# Reading a nanobody interface, side chain by side chain

The surface this nanobody covers on its target, a DUF5611 family protein from a Thermoplasmatota archaeon, combines helices, short stretches of strand and a loop rich in charged residues. All structures and binding effects here are computed, and only experiments could confirm them.

Target: MGKQRYDVKRGHFENIEGEKLKELMDETFHEVKEEEEKLIVDKDGAISHLEVWTEGRTGLWIDLEMNKDVGDDVAMETISKWNDFLEEATGFTAKERKKRAKKNAKEEG

Starting nanobody: QVQLQESGGGLVQAGGSLRLSCAVSGSLFSGNPLGWYRQAPGKQREFVASILSDGSTKYRDSVKGRFTISRDNAKNTVYLQMNSLKPEDTAVYYCNARVIIPGPDLYLKYYWGQGTQVTVSS

Backbone model:
């Protein structure tokens, strides 16, 4: 999947500031580690590697690698909690994130 | 461009056997779970069997012990060996690959073949 930047909703950064992002990740994933301002998960369901870090107060960087070779129940559970994590971390709904991704792709082209 | 192609369907007497084959494009075959589903007239498509790259399998309860899914990584082919066939097994059988699609969010996508008819007479 690779490295991707997500916008953080205006006014939402206080919900992931300091230890709060790690607390959110601890509620979502297993064995979250912190190294040099990155939060790291090694293997959780269909996730083979995950790194998360903030960029200022407006950006959330994610470097995600997936293991596709899992059963449907594991895949669906992982996808559900991943999409929920993104909403809680960014403050945007799935619909808003899709709309913003389209807008950002057009502005870069 | 056909990405999955089933073959091997036909008419068979109850108690008989059939072997279905599915040729899968390399990009869909590699690293993705493969499976078989079936659909009888007037019914929803239902799961029959799946196989992961490591060879682990799952089966619908009603076919356990009678059907065997397998994969040939050298030929990019998945098989369904169907033994002790019953009239209730009559359906169009579909091969599939399940992919996790990246994007702003993640989701599952199933790629399907065109299907092959299996008819089991009593």
């Amino acid at each position: 999947m690779g490295k991707q930047r997500y916008d953080v909703k205006r006014g939402h950064f206080e919900n992931i500031e300091g230890e709060k992002l790690k607390e959110l990740m601890d509620e979502t994933f297993h064995e979250v580690k912190e190294e040099e301002e990155k939060l790291i998960v090694d293997k959780d369901g269909a996730i083979s590697h995950l790194e998360v870090w903030t960029e200022g107060r407006t950006g959330l960087w994610i470097d995600l690698e997936m293991n596709k070779d899992v059963g449907d129940d594991v895949a669906m559970e992982t996808i559900s909690k991943w999409n929920d994590f993104l909403e809680e971390a960014t403050g945007f709904t799935a619909k808003e994130r899709k709309k913003r991704a389209k807008k950002n792709a057009k502005e870069e082209g | 461009q056909v990405q999955l192609q089933e073959s091997g369907g036909g008419l068979v007497q109850a108690g008989g056997s059939l072997r279905l084959s599915c040729a899968v494009s390399g990009s869909l075959f590699s690293g993705n779970p493969l499976g078989w589903y079936r659909q009888a007239p007037g019914k929803q498509r239902e799961f029959v069997a799946s196989i992961l790259s490591d060879g682990s399998t799952k089966y619908r309860d009603s076919v356990k012990g009678r059907f065997t899914i397998s994969r040939d990584n050298a030929k990019n082919t998945v098989y369904l060996q169907m033994n002790s066939l019953k009239p209730e097994d009559t359906a169009v059988y579909y091969c599939n690959a399940r992919v996790i699609i990246p994007g702003p969010d993640l989701y599952l996508k199933y790629y399907w073949g065109q299907g092959t008819q299996v008819t089991v007479s009593s």

Numbering runs sequentially along each chain, without an antibody scheme. The binder's CDR2 starts against target D69, V70 and D73, while its long CDR3 reaches across M66 and I79 to Y6 and R97. Each mutant is built on the working design, the best so far, and compared with it.

## 1. After L to Y at position 106, is the binder predicted to attach better?

No, about as before. In CDR3, the leucine lies against target M1, M66, I79 and W82. Tyrosine trades M1 for L64 and keeps the backbone hydrogen bond to target N83. This hydrophobic patch seems to accept the ring without rewarding it, so leucine stays.

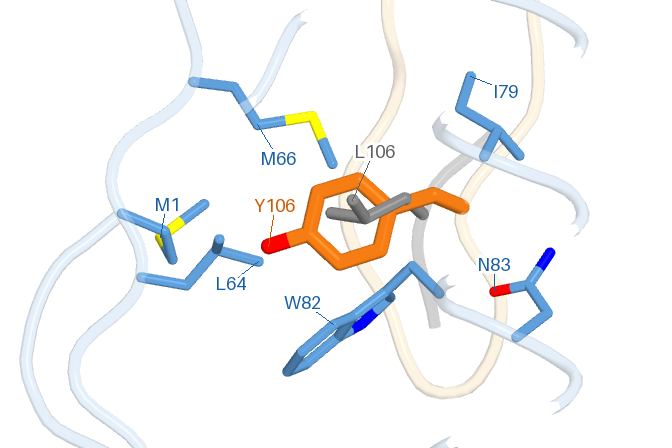
L to Y at position 106 near target M66, I79 and W82, with the old side chain gray, the new one orange and target residues blue. The close-ups each come from a single predicted structure, whose polar contacts are dashed; some don't hold up in repeat predictions, and the text doesn't count them.

## 2. Is Y to S at position 110 a predicted gain or loss?

Seemingly neither. The CDR3 tyrosine hydrogen-bonds to target D72, whereas the shorter serine makes no lasting contact. That bond appears dispensable, but the working design is unchanged.

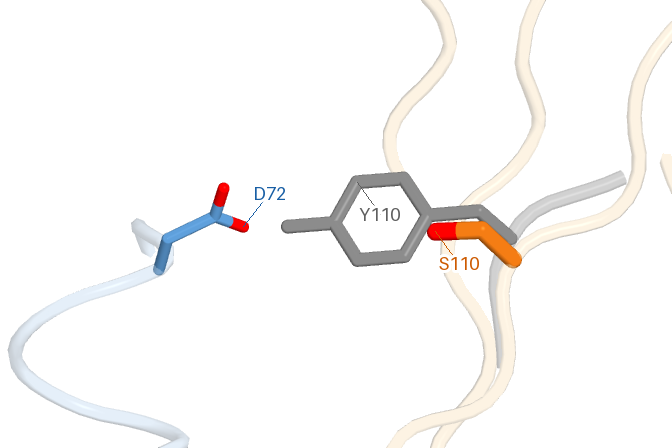
Y to S at position 110, with target D72.

## 3. Do R to G at position 98 and L to D at position 108 raise, lower or preserve binding?

They lower predicted binding sharply and are dropped. In CDR3, R98 forms a salt bridge with target D72 and bonds to the backbone of K68 and V70, while L108 covers target M76 and I79. The mutant cannot be placed reliably, so its contacts are unknown. Removing a side chain or putting charge on a greasy surface could each be costly.

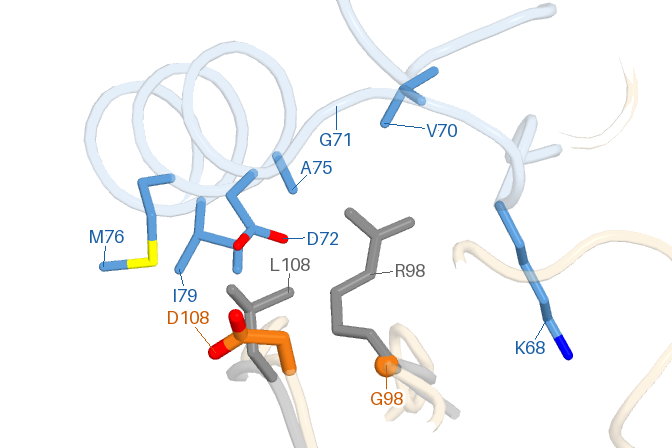
R to G at 98 and L to D at 108, with target K68, D72, M76 and I79.

## 4. Are P to D at position 104 and Y to F at position 107 a predicted improvement?

No, a step backward. The CDR3 proline rests against target K98 and A101, with its backbone bonded to Y6. Aspartate replaces these contacts with a hydrogen bond to the target K98 backbone. Either ring at 107 only grazes target I79. Losing proline is the likelier cause, though the pair leaves that open, and neither substitution is kept.

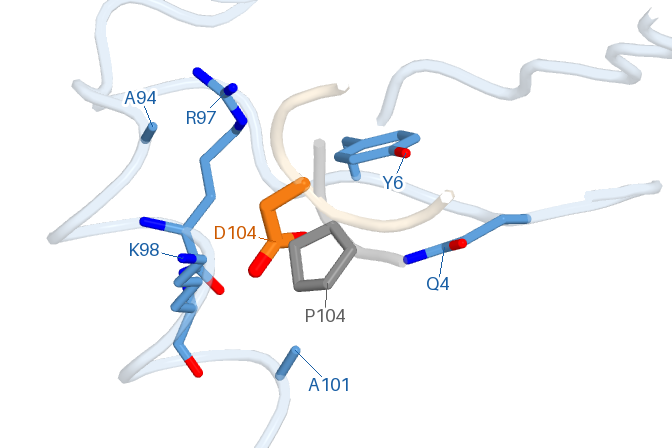
P to D at position 104, with target Y6, K98 and A101.

## 5. After P to A at position 102, is the binder expected to attach better?

No, much the same. This CDR3 proline leans on target M1, which alanine only brushes, and binder L106 picks up target L64. The M1 contact seems to matter little. Proline remains.

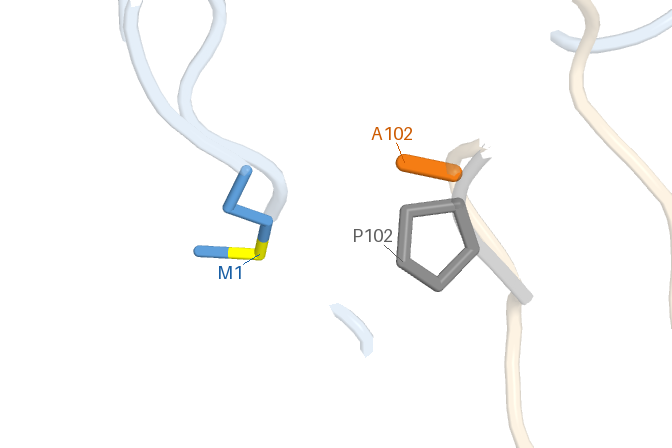
P to A at position 102, with target M1.

## 6. Is P to I at position 33 a gain or a loss?

Seemingly a loss in the prediction, so it is set aside. The CDR1 proline skims target K68 and V70. Isoleucine skims D69 and G71 too, without settling on any, and binder L52 loses target V70. A branched hydrocarbon may crowd this loop while offering its polar groups nothing.

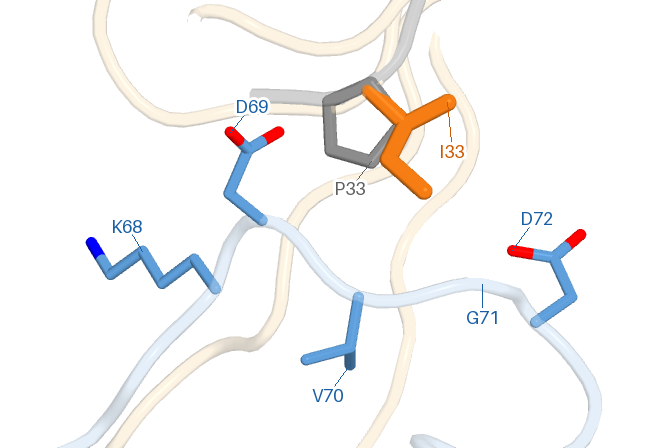
P to I at position 33, with the target loop from K68 to G71.

## 7. Do P to R at position 104 and L to F at position 106 raise, lower or preserve binding?

They lower it in the model, and both are discarded. Arginine gains hydrogen bonds to target Q4 and the R5 backbone but leaves K98. Phenylalanine trades target M1 for L64 and loses the backbone bond to N83, while binder P102 also leaves M1. The new bonds apparently fail to offset these losses, and neither substitution can be blamed alone.

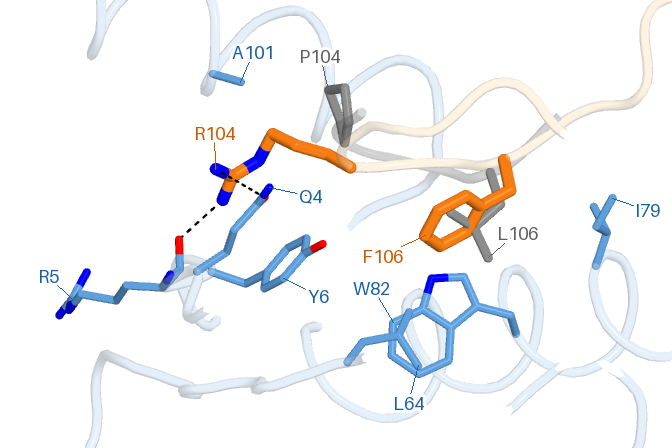
P to R at 104 and L to F at 106, with target Q4, R5, Y6, L64 and W82.

## 8. Is L to A at position 108 a predicted improvement on the working design?

No, roughly equal, and leucine is retained. Alanine still touches target M76 but gives up I79, which binder I100 now reaches. The backbone bond to target Y6 passes from binder P104 to G103. Neighbors may be compensating for the smaller side chain.

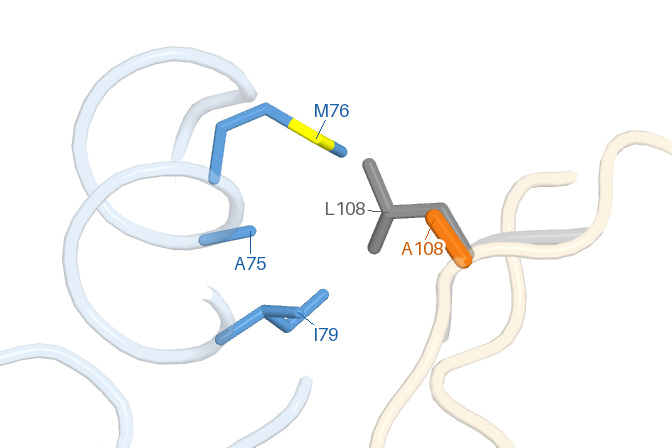
L to A at position 108, with target A75, M76 and I79.

## 9. After G to S at position 31, is the binder predicted to attach better?

No, about as before. This CDR1 glycine is at the fringe of target K68 and D69, and serine only brushes K68. Its hydroxyl finds no target partner, and glycine stays.

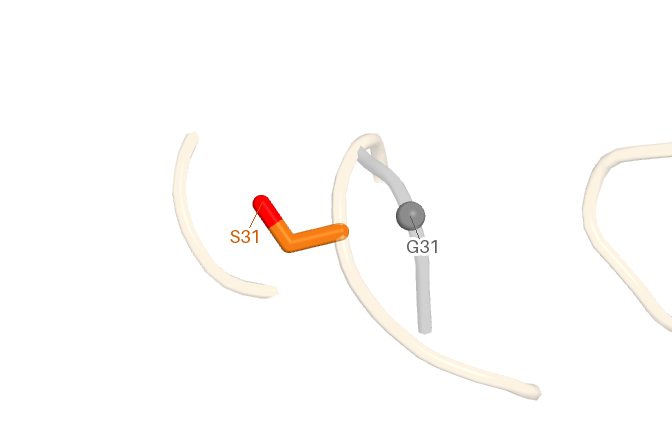
G to S at position 31, with no target residue near enough to draw.

## 10. Is I to Y at position 100 a gain or a loss?

Seemingly a gain in computed binding, and it joins the working design. The CDR3 isoleucine touches target M66 and K68. Tyrosine extends to M1, N67, A75 and I79 as well, and hydrogen-bonds to the N67 backbone. A ring with a polar tip plausibly suits a site where hydrophobic side chains meet exposed backbone.

Nearby, binder P33 settles against target K68, although L52 loses V70. The binder's G103 takes over the backbone bond to target Y6, and P104 bonds to target R97.

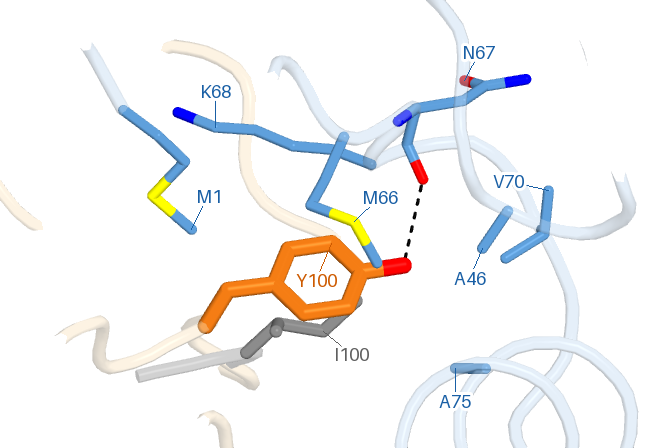
I to Y at position 100, with target M66, N67, K68 and A75.

## 11. Do P to Q at position 33 and V to D at position 99 raise, lower or preserve binding?

They raise predicted binding, and both are carried forward. Where proline simply rests against target K68, glutamine makes a backbone-to-backbone hydrogen bond with it and also bonds to D72. Proline lacks the backbone NH that other residues can donate. In CDR3, valine has no steady contact, but aspartate lies against the positively charged target K68.

Binder N32 also meets K68, L52 regains V70, G103 bonds to Q4, and binder D54 is no longer close to the like-charged target D69. The credit belongs to the pair.

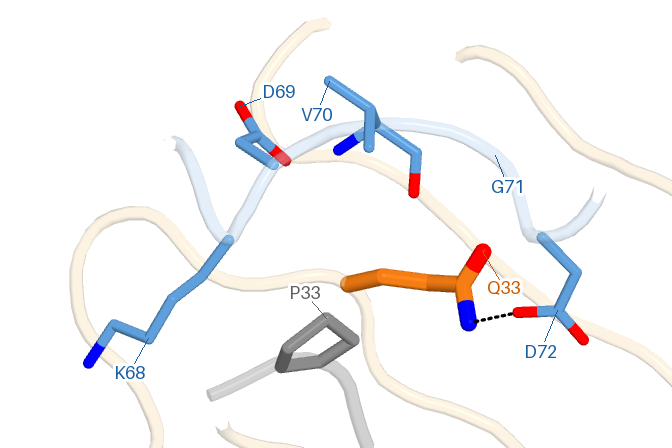
P to Q at position 33, with target K68, V70 and D72.

## 12. Is P to L at position 104 a predicted improvement on the working design?

No, a large step backward, so proline stays. Leucine keeps target K98 and A101 but loses both the contact and the backbone bond with R97. Farther off, binder Q33 loses its backbone bond to target K68 and D54 nears target D69 again, despite a new salt bridge from binder D99 to K68. Proline's rigidity may hold CDR3 in shape, which would also fit the aspartate and arginine mutants.

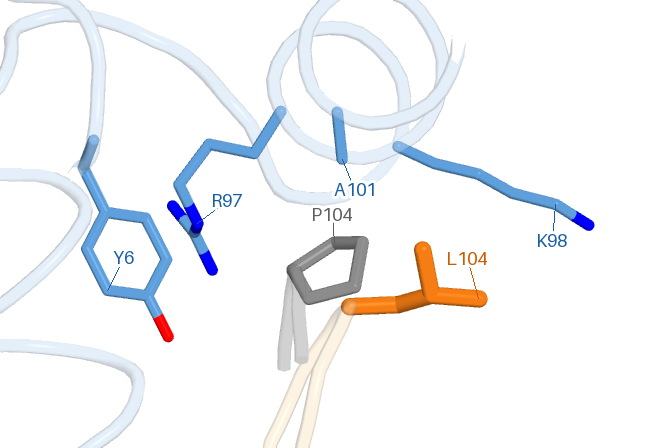
P to L at position 104, with target R97, K98 and A101.

## 13. After G to H at position 103, is the binder expected to attach better?

No, less well, and it is not adopted. The CDR3 glycine bonds through its backbone to target Q4 and Y6. Histidine lies against both and bonds to Q4, but the backbone bond to Y6 shifts to binder P102, and D105 loses target N83. A side chain here may disturb the close approach to the strand.

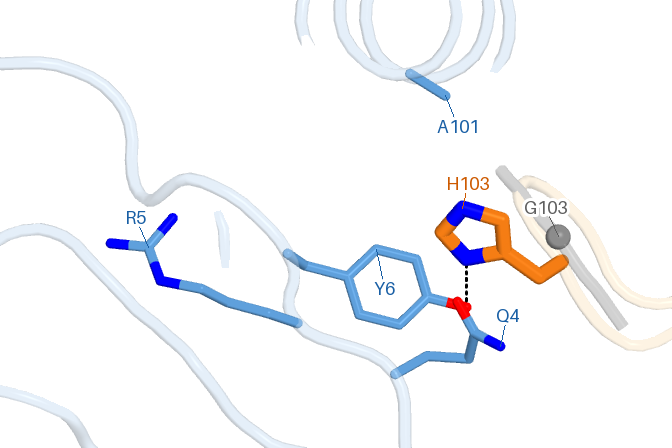
G to H at position 103, with target Q4 and Y6.

## 14. Are L to F at position 106 and Y to L at position 110 a gain or a loss?

Seemingly a large loss in the model, and neither is kept. Phenylalanine gains target L64 but gives up I79, and leucine cannot make tyrosine's hydrogen bond to target D72. Other single substitutions at these positions are tolerated in the starting design, so the contacts do not readily explain so large a drop.

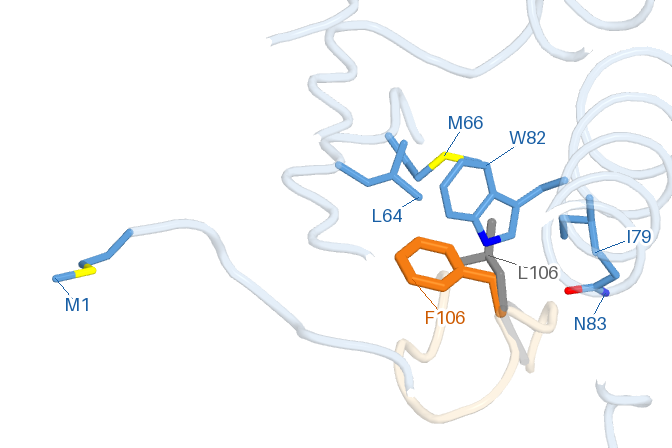
L to F at position 106, with target L64, M66, I79 and W82.

## 15. Does D to Q at position 105 raise, lower or preserve binding?

It is predicted to preserve it. The CDR3 aspartate touches target N83 and A94 and forms a salt bridge with R97. Glutamine keeps A94 and hydrogen-bonds to target K98 instead. A neutral polar group seems to serve equally well, and aspartate remains.

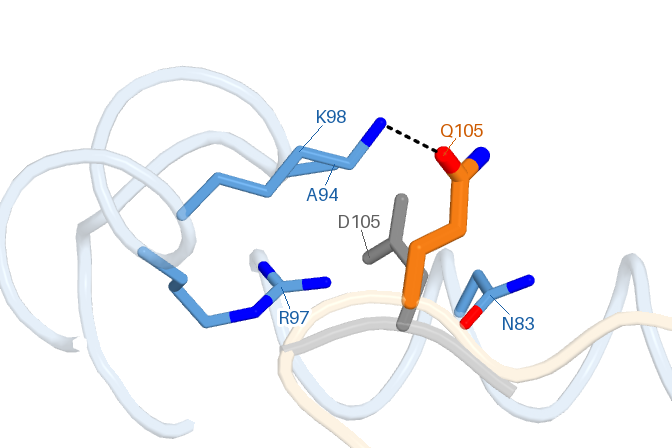
D to Q at position 105, with target N83, A94, R97 and K98.

## 16. Is R to M at position 98 a predicted improvement on the working design?

Yes, an improvement, and it is adopted. Arginine's salt bridge to target D72 and its bonds to the loop backbone give way to methionine nestling against K68, V70, D72 and A75. Binder Q33 now bonds to the target V70 backbone, and salt bridges form from binder K58 to target D73 and from binder D99 to target K68. A flexible, uncharged chain may fill this space without the cost of burying a charge, leaving the polar work to its neighbors.

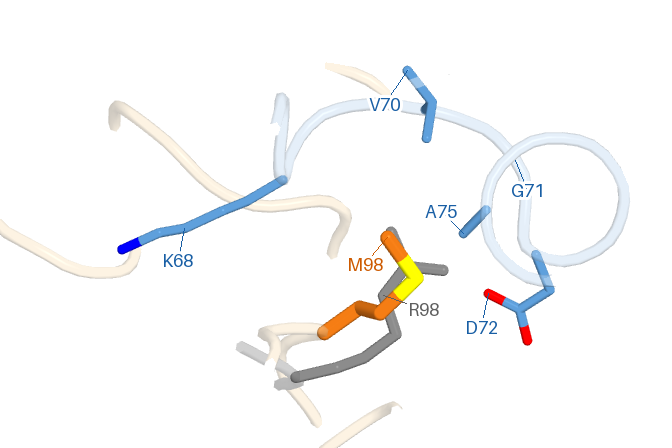
R to M at position 98, with target K68, V70, D72 and A75.

## 17. After G to L at position 103, is the binder predicted to attach better?

No, less well, so glycine is retained. Leucine touches target Q4 but loses glycine's backbone bonds to Q4 and Y6. Binder P104 switches its bond from target R97 to Y6, and D105 leaves N83. As with histidine, added bulk appears to displace the loop.

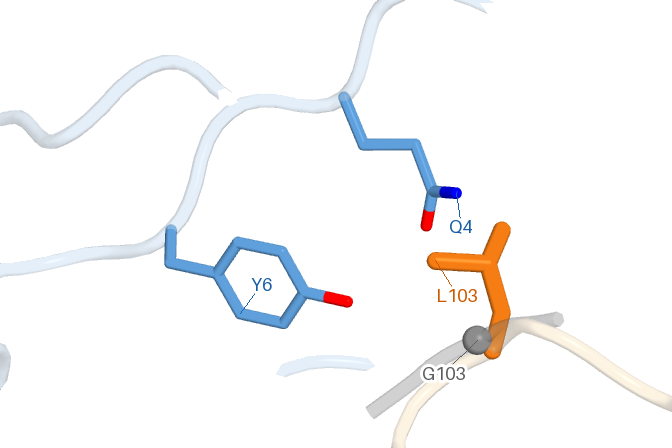
G to L at position 103, with target Q4 and Y6.

## 18. Is Y to W at position 100 a gain or a loss?

Seemingly a large predicted loss, and tyrosine stays. Tryptophan keeps target M66, K68, A75 and I79 and reaches A46, but loses N67 and the hydrogen bond to its backbone. In CDR1, binder N32 leaves target K68, and Q33 swaps its bonds to the K68 and V70 backbone for one to that of D72. The wider ring probably unsettles the fit around the target loop.

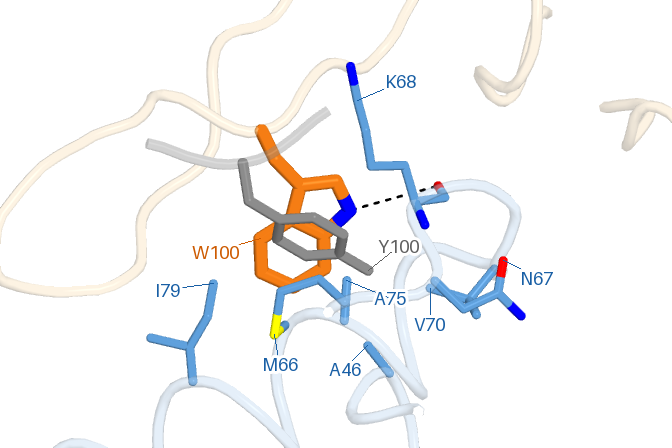
Y to W at position 100, with target A46, M66, N67 and K68.

## What this target wants from a binder

The best design overall is mutant 16, which carries P to Q at 33, R to M at 98, V to D at 99 and I to Y at 100. Its modelled interface is confident, and it is predicted to bind far better than the start.

Final nanobody: QVQLQESGGGLVQAGGSLRLSCAVSGSLFSGNQLGWYRQAPGKQREFVASILSDGSTKYRDSVKGRFTISRDNAKNTVYLQMNSLKPEDTAVYYCNAMDYIPGPDLYLKYYWGQGTQVTVSS

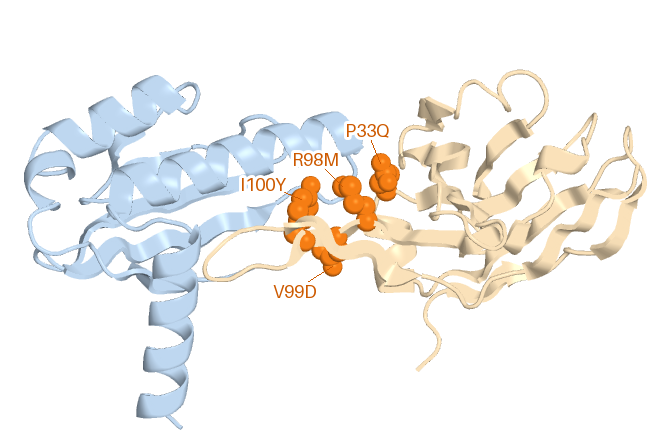
The final complex, with the target pale blue, the binder pale orange and side chains that differ from the start as orange spheres.

The predictions favor a close fit around the target stretch from M66 to A75. That means tyrosine at binder position 100, combining a ring with a hydrogen bond, and flexible, uncharged methionine at 98. Polar Q33 and acidic D99 are favored as a pair, facing target D72 and K68.

Farther along CDR3, the models prefer glycine at 103 against the target strand and proline at 104 against the helix. Leucine at 106 suits the hydrophobic patch of target M66, I79 and W82, although tyrosine is tolerated. Binder positions 31, 102, 105, 108 and 110 each accept the single substitution tried, with no predicted gain.

The predictions argue against bulk at 103, replacing proline at 104, tryptophan at 100 and isoleucine at 33. Glycine at 98 with aspartate at 108 also fares poorly, as do both combinations containing phenylalanine at 106.